A tyrosine stands in a loop of the target, a putative zinc- or iron-chelating domain-containing protein, and the starting antibody Fv gathers several VL residues around it. Every structure and every change in binding described here comes from computation, and none is confirmed by measurement.

The target sequence is: MKKNKLRLSFPEDEKNHIWLPLLLNAYAIMDEGVKRDIERYEKLGYSLACKRGCSSCCKTHRDIPIYPIEIVGIYWYVIEKVKEPFRTKIKNSLISHKKGQPCPFLIDGICFIYPMRPLACRQFNVFNNPCSPGEDPFYTRPKDVLKPSEHYLGKALYETTPFYNVYTDDERVEFINSGKLNALTRILQNYPWIELARRMDSLKL

The starting design is: VH: EVQLVESGGGLVQPGGSLRLSCAASGFNLDFFFMHWVRQAPGKGLEWVASILAVINSTYYADSVKGRFTISADTSKNTAYLQMNSLRAEDTAVYYCARARQGYLAYWGQGTLVTVSS VL: DIQMTQSPSSLSASVGDRVTITCRASQRVISDERLAWYQQKPGKAPKLLIYSASTLQSGVPSRFSGSRSGTDFTLTISSLQPEDFATYYCQQAHYLQTLTFGQGTKVEIK

Here is the predicted structure of the unmutated complex.
Amino acid sequence: MKKNKLRLSFPEDEKNHIWLPLLLNAYAIMDEGVKRDIERYEKLGYSLACKRGCSSCCKTHRDIPIYPIEIVGIYWYVIEKVKEPFRTKIKNSLISHKKGQPCPFLIDGICFIYPMRPLACRQFNVFNNPCSPGEDPFYTRPKDVLKPSEHYLGKALYETTPFYNVYTDDERVEFINSGKLNALTRILQNYPWIELARRMDSLKL
Amino acid sequence: EVQLVESGGGLVQPGGSLRLSCAASGFNLDFFFMHWVRQAPGKGLEWVASILAVINSTYYADSVKGRFTISADTSKNTAYLQMNSLRAEDTAVYYCARARQGYLAYWGQGTLVTVSS
Amino acid sequence: DIQMTQSPSSLSASVGDRVTITCRASQRVISDERLAWYQQKPGKAPKLLIYSASTLQSGVPSRFSGSRSGTDFTLTISSLQPEDFATYYCQQAHYLQTLTFGQGTKVEIK
């Protein structure tokens, strides 16, 4: 069942929050799929351009989809795992964020929620040339953008369906393939992140 | 220490309304499934409703759908059960409980609701 | 919908007796192990005894044990003590959002 080296582990939080293992499993499945797809492209002569510390897509993209379970994961991570001095930086960014602006979690060139970044952010990878400022290679050079495996995306989403009260194999597959799960997504850049900032100030125990 | 304290129970006429409160301390209720479980006099435990407050995800037993509303105010770390169109069969002690992987390790002391003419 | 059927609905026993209570699930649950047992004394909230079918909650005496065979779950009290006279409930924990309790088993002094 088991040992995916890419899977993050929060043993005590996972015992408390039954939704968290579902999300961490989904992220591990997606990351494995992306790793295998990158390896496939590299065997075909492509060179991965996305590197640690690159923030072009965070600055450029305005339409990152996030699932409800991912929203819960971001809230949990920011409230319970992010410590000072980064906590104040995130809170200030969330307070000032306006609908449609770039991702508010990109601060000083760093994604402050990197371990809990959405599936969409994990999937987006560019080959050969780094992104030019303001460039979205999905439109300008789609051949250089990783085409993610639908198999791994489907498996990742399948892990999360109990969070949405969907449990039988047939219902889980239908929930995903019909588009009902995708219909629940929100746009990250349009989400009211001020509410997260307010919750960061609530009950510290 | 984790604590749950219910309040708001009392005597109400059929067709009336009450709001129960569950004040939580020792944890942030946002990320837990919080449950209401009731017990009619001399009867067994009956699950009533649950909420995951951070995204306002709510679920109800068929016996209370359309009449009861579960909610939370995370700034007060408190869950609520708004009970409308009350019936005699709603007479019970109402418990608030926190799930840990679906197991109710923490319970409040309960608050009595009596629906009687 | 999973329904949980407890048997017996009541029993009489003496201190020192071995007591066995059974809970049957109407459907196979996802993990087969996601079942809890609770103890309730009059006027008190239920107390979690066992989770994951067989794991004792912290502070619960070792005379309590739980087991599973197929869709049948068993709570055993190896040597009944005076403080064990209470009502016992099983509860399925398969679904995150919704819970189902058995109807209860009252253990009375003979």
């Amino acid at each position: 069942m088991k040992k995916n080296k890419l899977r993050l582990s929060f043993p005590e939080d996972e015992k408390n929050h039954i939704w968290l293992p579902l999300l961490l499993n989904a992220y591990a499945i997606m990351d494995e799929g992306v790793k295998r797809d990158i390896e496939r492209y590299e065997k075909l002569g492509y060179s991965l351009a996305c590197k640690r510390g690159c923030s072009s897509c965070c600055k450029t993209h305005r339409d990152i989809p996030i699932y409800p379970i991912e929203i819960v994961g971001i809230y949990w991570y920011v409230i319970e795992k992010v410590k000072e001095p980064f906590r104040t930086k995130i809170k200030n960014s969330l307070i000032s964020h306006k609908k449609g602006q770039p991702c508010p979690f990109l601060i000083d060139g760093i994604c402050f929620i990197y371990p809990m970044r959405p599936l969409a952010c994990r999937q987006f990878n560019v080959f050969n040339n780094p992104c030019s400022p303001g460039e979205d290679p999905f439109y300008t050079r789609p051949k250089d953008v990783l085409k993610p495996s639908e198999h791994y995306l489907g498996k990742a989403l399948y892990e999360t369906t109990p969070f949405y009260n969907v449990y039988t194999d047939d219902e889980r597959v239908e929930f995903i393939n019909s588009g009902k799960l995708n219909a629940l997504t929100r746009i990250l850049q349009n989400y009211p992140w001020i509410e997260l900032a307010r919750r960061m100030d609530s009950l510290k125990l | 220490e984790v604590q749950l304290v219910e309040s708001g129970g009392g005597l109400v006429q059929p067709g009336g309304s009450l709001r129960l409160s569950c004040a939580a301390s020792g944890f942030n209720l946002d990320f837990f499934f919080m449950h209401w479980v009731r017990q009619a006099p001399g009867k067994g435990l009956e699950w009533v409703a649950s909420i995951l407050a951070v995204i306002n995800s709510t679920y109800y037993a068929d016996s209370v759908k359309g009449r009861f509303t579960i909610s939370a105010d995370t700034s007060k770390n408190t869950a609520y059960l708004q009970m409308n169109s009350l019936r005699a069969e709603d007479t019970a002690v109402y418990y608030c409980a926190r799930a840990r992987q679906g197991y109710l390790a923490y319970w409040g002391q309960g608050t009595l609701v009596t629906v009687s003419s | 919908d999973i329904q949980m059927t407890q048997s017996p609905s009541s029993l009489s026993a003496s201190v020192g007796d071995r007591v066995t209570i059974t809970c049957r699930a109407s459907q196979r649950v996802i993990s087969d192990e996601r079942l809890a047992w609770y103890q309730q004394k009059p006027g008190k909230a239920p107390k979690l005894l066992i989770y994951s079918a067989s794991t004792l909650q912290s502070g619960v005496p070792s005379r309590f044990s739980g087991s599973r065979s197929g869709t049948d779950f068993t709570l055993t009290i190896s040597s009944l003590q005076p403080e064990d006279f209470a009502t016992y409930y099983c509860q399925q924990a398969h679904y995150l959002q919704t819970l189902t309790f058995g109807q209860g088993t009252k253990v009375e002094i003979k």

Numbering runs sequentially along each chain, with no antibody scheme. Antibody residues are marked VH or VL, and all others belong to the target, including that tyrosine, Tyr167. Each design is compared with the reference, the best design so far, which at first is the starting one.

Compare the reference with a design carrying glutamate in place of VH Val54, in CDR-H2: which binds more tightly? The reference is predicted to, by a wide margin. The valine rests against Val72 and Tyr75 on a target helix, whereas the glutamate design cannot be placed on the target with confidence. Its contacts are therefore unknown, but a likely explanation is that a charged group pays heavily for giving up water in this hydrophobic spot.

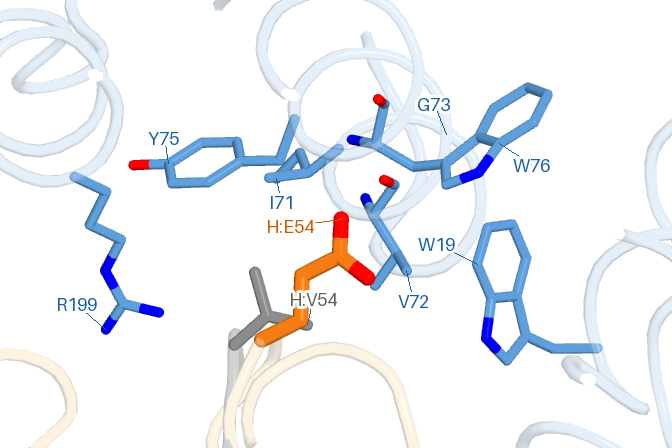
Glutamate (orange) in place of VH Val54 (gray), laid onto the earlier design's pose, with target residues in blue, including Val72, Tyr75 and Arg199. Only one of the repeated predictions is pictured each time, with dashes for its possible hydrogen bonds; the text follows the consensus of the predictions, so the two can differ.

Is the antibody improved by lysine in place of VH Tyr59, also in CDR-H2? It appears not; predicted binding worsens. Both side chains lie against Asn165, but with lysine, VL Gln97 loses its hydrogen bonds to the backbone of Pro162 and Phe163, and VL His94 slips off Tyr167. The tyrosine ring may help brace the neighbouring VL loop in a way that a flexible chain cannot.

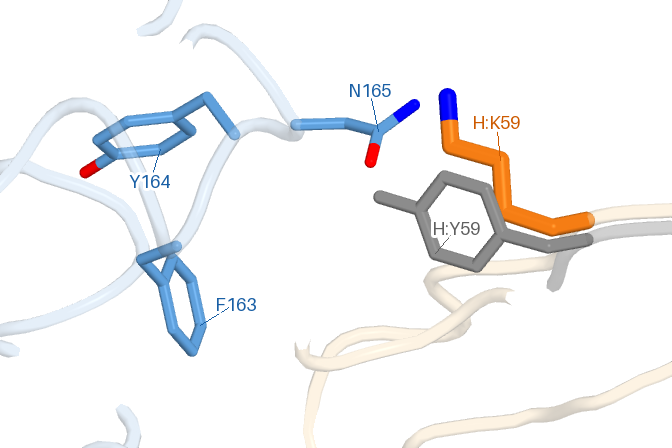
Lysine in place of VH Tyr59, with Phe163, Tyr164 and Asn165.

Is a design with methionine in place of VH Phe27, in CDR-H1, and glutamine in place of VH Ala53, in CDR-H2, a stronger binder? No, it is computed to be far weaker. The original residues only graze Leu205 and Arg199, respectively, and neither replacement keeps a steady contact, although VH Asn28 gains a hydrogen bond to Arg199. These small changes do not explain so large a drop. The loops may depend on the original residues for their shape, but neither substitution can be blamed individually.

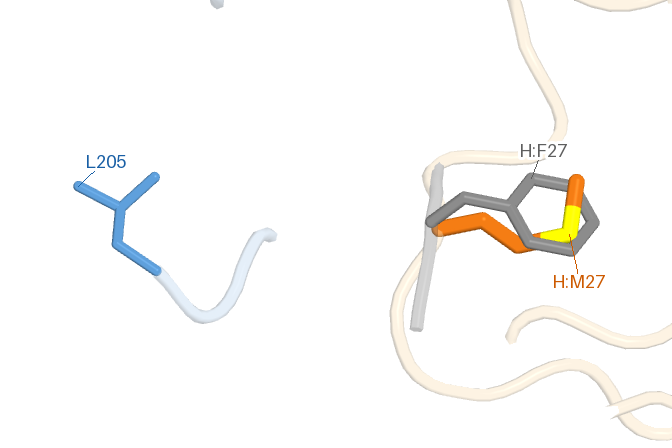
Methionine in place of VH Phe27, with Leu205.

Which direction does binding move with arginine in place of VL Tyr95, in CDR-L3? Upward, according to the prediction. The tyrosine simply leans on Tyr167. Arginine keeps that contact and adds hydrogen bonds to the side chain and backbone of Asn165, while VL His94 loses its packing on Tyr167. The new bonds need not be the cause, since a flexible side chain may just fit here better than a ring. This design becomes the reference.

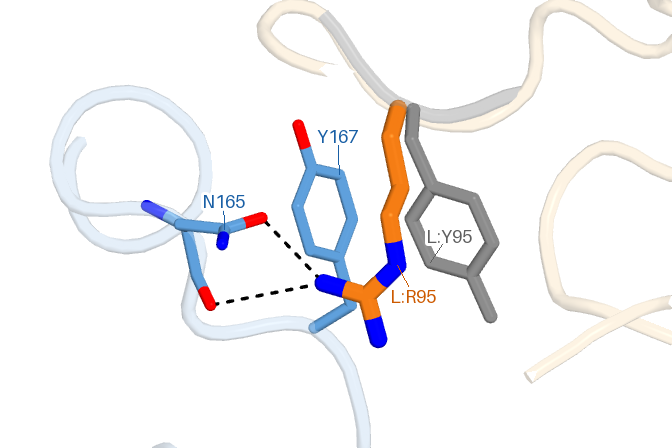
Arginine in place of VL Tyr95, with Asn165 and Tyr167.

Should tyrosine in place of VL His94, next door in CDR-L3, be avoided? Not necessarily; it is predicted to be neutral. The histidine now only brushes Tyr167, and the larger ring settles against it. Other residues already contact Tyr167, so further coverage may add little. The reference keeps its histidine.

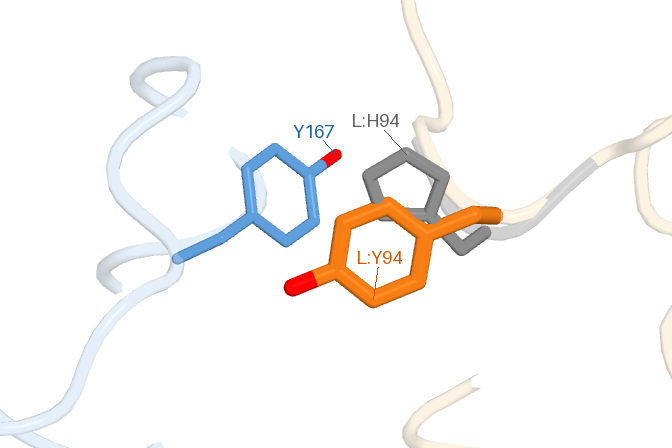
Tyrosine in place of VL His94, with Tyr167.

Does lysine in place of VL Arg95 tend to improve or spoil binding? It seems to do neither in the model. Lysine retains the positive charge and the packing on Tyr167 but makes neither hydrogen bond to Asn165. This suggests that those bonds contribute little, and that the earlier gain owes more to replacing the tyrosine. Arginine stays.

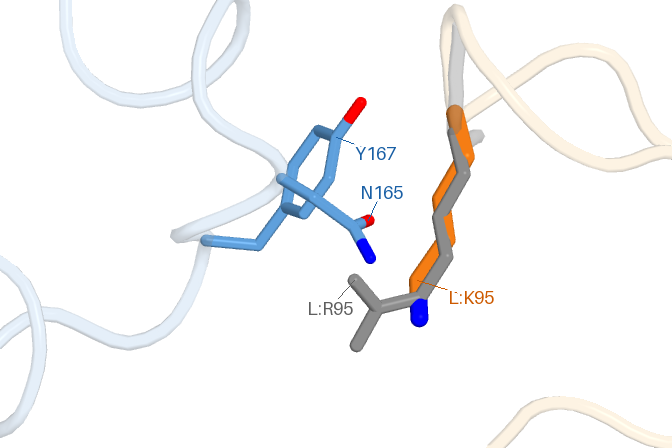
Lysine in place of VL Arg95, with Asn165 and Tyr167.

Which binds more tightly, the reference or a design with tyrosine in place of VL Ile30, in CDR-L1? Neither; the predictions look equivalent. Isoleucine hardly reaches Tyr167, whereas tyrosine lies against both it and Pro162. Elsewhere, VH Phe31 loses contact with Glu80. The changes may cancel, or an extra ring near Tyr167 may again count for little. The substitution is not kept.

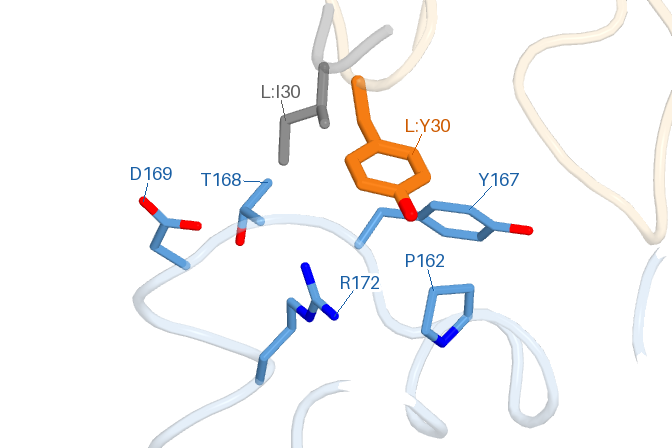
Tyrosine in place of VL Ile30, with Pro162, Tyr167 and nearby loop residues.

Is the antibody improved by phenylalanine in place of VL His94 together with asparagine in place of VL Gln97, both in CDR-L3? It appears not; computed binding falls sharply. Phenylalanine skims Tyr167 much as histidine does. Asparagine, one carbon shorter than glutamine, still packs on Asn165 and hydrogen bonds to Tyr167 and the Phe163 backbone, but it misses the Pro162 backbone. VL Arg95 also loses its bond to the Asn165 backbone, while VH Asn77 picks up a contact with Leu203. Since VL position 94 tolerates tyrosine, the shortened amide is the likelier cause, though it is not tested alone.

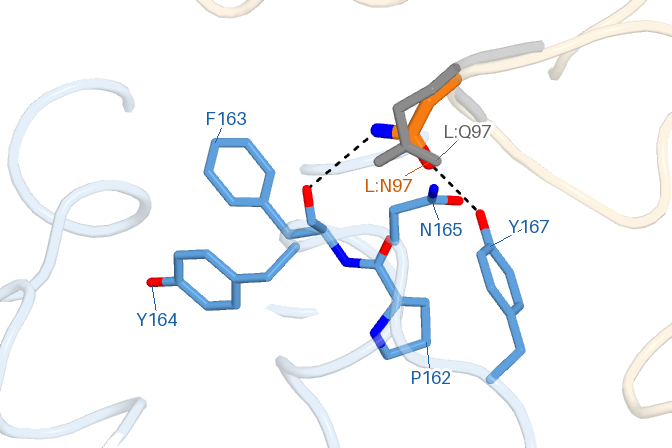
Asparagine in place of VL Gln97, with Pro162, Phe163, Asn165 and Tyr167.

Is a design with serine in place of VH Gly102, in CDR-H3, and lysine in place of VL Arg95 a stronger binder? No, it is expected to bind about as well. Serine, like glycine, only just meets Ile18, and lysine again keeps Tyr167 while giving up the Asn165 bonds. VH Gln101 gains hydrogen bonds to the backbone of Glu14 and Asn16, VH Ile55 reaches Ile71, and VH Phe31 loses its packing on His17. As lysine alone is neutral, serine seems merely tolerated. Neither is carried forward.

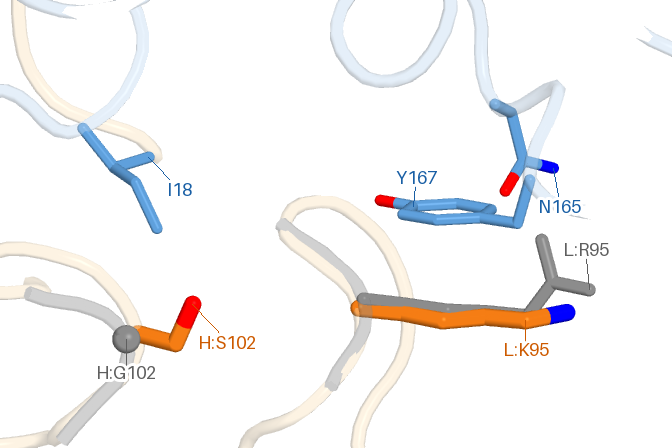
Lysine in place of VL Arg95 and serine in place of VH Gly102, with Ile18, Asn165 and Tyr167.

Which way does binding move with histidine in place of VH Phe32, in CDR-H1, and lysine in place of VH Ala99, in CDR-H3? The prediction moves upward. Phenylalanine can only pack against Asn16 and His17. Histidine does the same and, with its ring nitrogens, can also hydrogen bond, here to His17 and the Asn16 backbone. Alanine scarcely meets Asn16, whereas the longer lysine lies against Ile18.

Nearby, VH Arg98 gains a hydrogen bond to Asn16, although VH Arg100 comes close to the like charge of Lys15. VH Phe31 loses its backbone bond to His17 and its packing on His17 and Trp19. A polar ring plausibly suits this polar stretch, but the credit belongs to the pair of substitutions, and both enter the new reference.

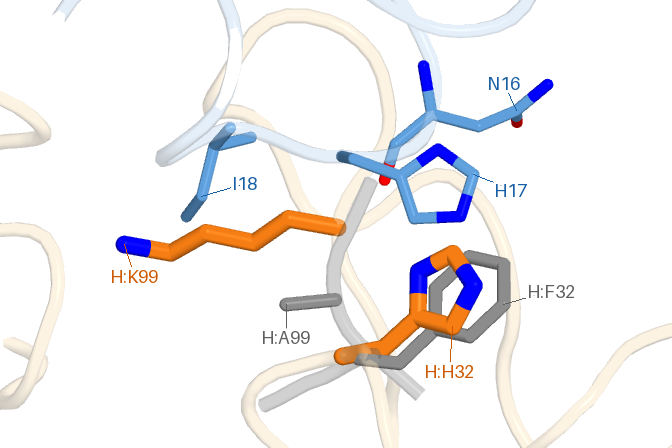
Histidine in place of VH Phe32 and lysine in place of VH Ala99, with Asn16, His17 and Ile18.

Should glutamate in place of both VH Asp30, in CDR-H1, and VH Gln101, in CDR-H3, be avoided? Not necessarily; the computed effect is neutral. VH Glu30 keeps the salt bridge to Arg199 but not the aspartate's packing against it, and VH Val54 gains a backbone hydrogen bond to that arginine. VH Glu101, like the glutamine, packs on Lys15 and bonds to it backbone to backbone, with no salt bridge despite the opposite charges. The main interactions are preserved, and the reference stands.

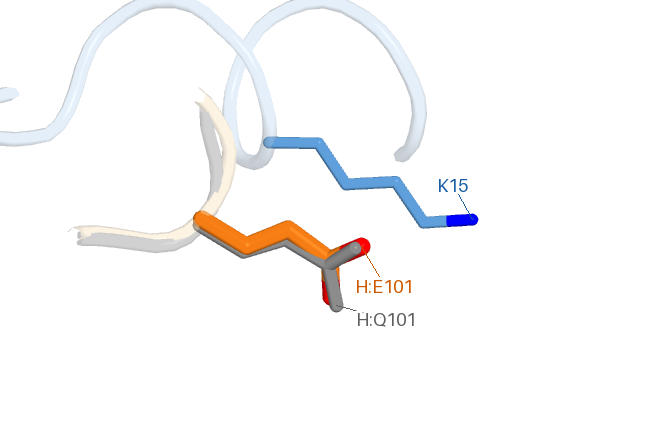
Glutamate in place of VH Gln101, with Lys15.

Would valine in place of that same VH Gln101 tend to improve or spoil binding? It is predicted to do neither. The packing on Lys15 and the hydrogen bond between the backbones both survive. An amide, an acid and a branched hydrocarbon all make the same contacts here, which suggests that the main chain matters more than the side chain. Glutamine remains.

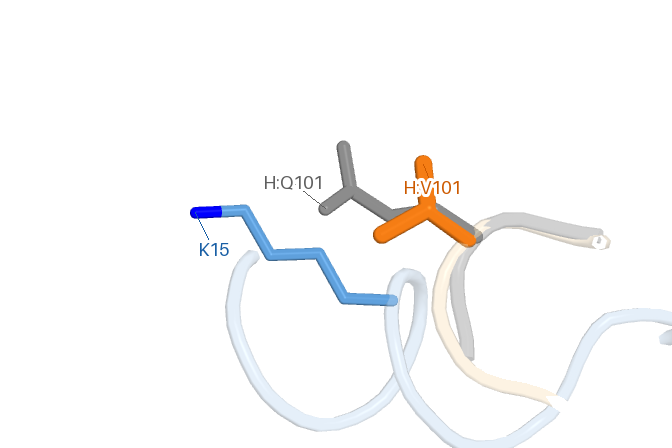
Valine in place of VH Gln101, with Lys15.

Set the reference beside a design with phenylalanine in place of VH Tyr106, at the end of CDR-H3: which binds more tightly? Neither; they look alike in the model. Both rings make only glancing contact with Asn16, so the hydroxyl apparently does little for the interface. The tyrosine is retained.

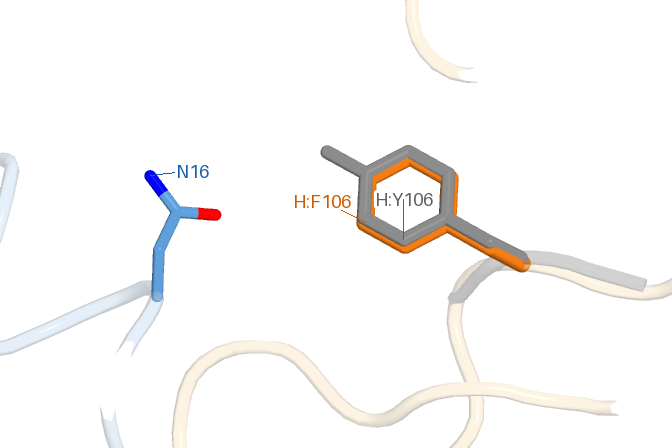
Phenylalanine in place of VH Tyr106, with Asn16.

Is the antibody improved by isoleucine in place of VH Phe31, in CDR-H1, along with leucine in place of VL Arg95? It appears not; predicted binding is about unchanged. The phenylalanine spreads over Tyr75, Trp76, Ile79 and Glu80. Isoleucine keeps Trp76 and the backbone hydrogen bond to Trp19, trading the rest for His17 and Val72. Leucine packs on Tyr167 without bonding to Asn165. Elsewhere, VH Asn28 bonds to Arg199, VH Phe33 meets Phe163, and VH Ile55 meets Pro68. Unless opposing effects cancel, both positions accept an aliphatic side chain, and VL position 95 needs no charge. Neither substitution is adopted.

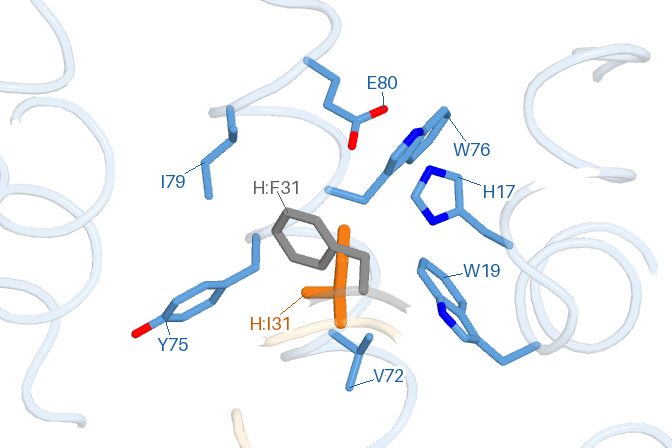
Isoleucine in place of VH Phe31, with His17, Trp19, Val72, Tyr75, Trp76, Ile79 and Glu80.

The best design overall thus carries VL Arg95, VH His32 and VH Lys99. It is predicted to bind far better than the starting design, with a confidently modelled interface.

Its sequence is: VH: EVQLVESGGGLVQPGGSLRLSCAASGFNLDFHFMHWVRQAPGKGLEWVASILAVINSTYYADSVKGRFTISADTSKNTAYLQMNSLRAEDTAVYYCARKRQGYLAYWGQGTLVTVSS VL: DIQMTQSPSSLSASVGDRVTITCRASQRVISDERLAWYQQKPGKAPKLLIYSASTLQSGVPSRFSGSRSGTDFTLTISSLQPEDFATYYCQQAHRLQTLTFGQGTKVEIK

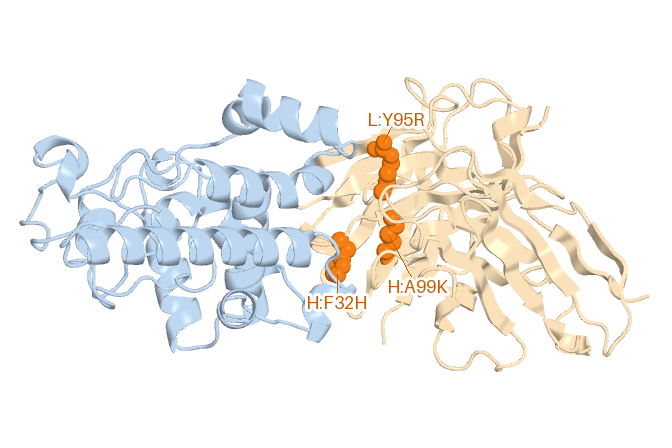
The whole final complex, with the target in pale blue, the antibody in pale orange and the side chains that differ from the start as orange spheres.

The predictions favor hydrophobic side chains against the helix bearing Val72, Tyr75 and Trp76: valine at VH 54, and phenylalanine or perhaps isoleucine at VH 31. VH Leu52 and VH Ile55 extend this cover to Phe163, and an acid at VH 30 pairs with Arg199. Along Lys15 to Ile18, they favor VH His32 and VH Lys99 together, with a backbone hydrogen bond from VH 101, whose side chain can vary. From Pro162 to Tyr167, they favor the reach of VL Gln97, the ring of VH Tyr59, and a flexible, nonaromatic residue such as arginine or lysine at VL 95.

The substitutions to avoid, on these predictions, are glutamate at VH 54, lysine at VH 59, VH Met27 combined with VH Gln53, and VL Asn97 combined with VL Phe94. Extra aromatic contact with Tyr167 from VL 30 or VL 94 is tolerated but brings no predicted gain.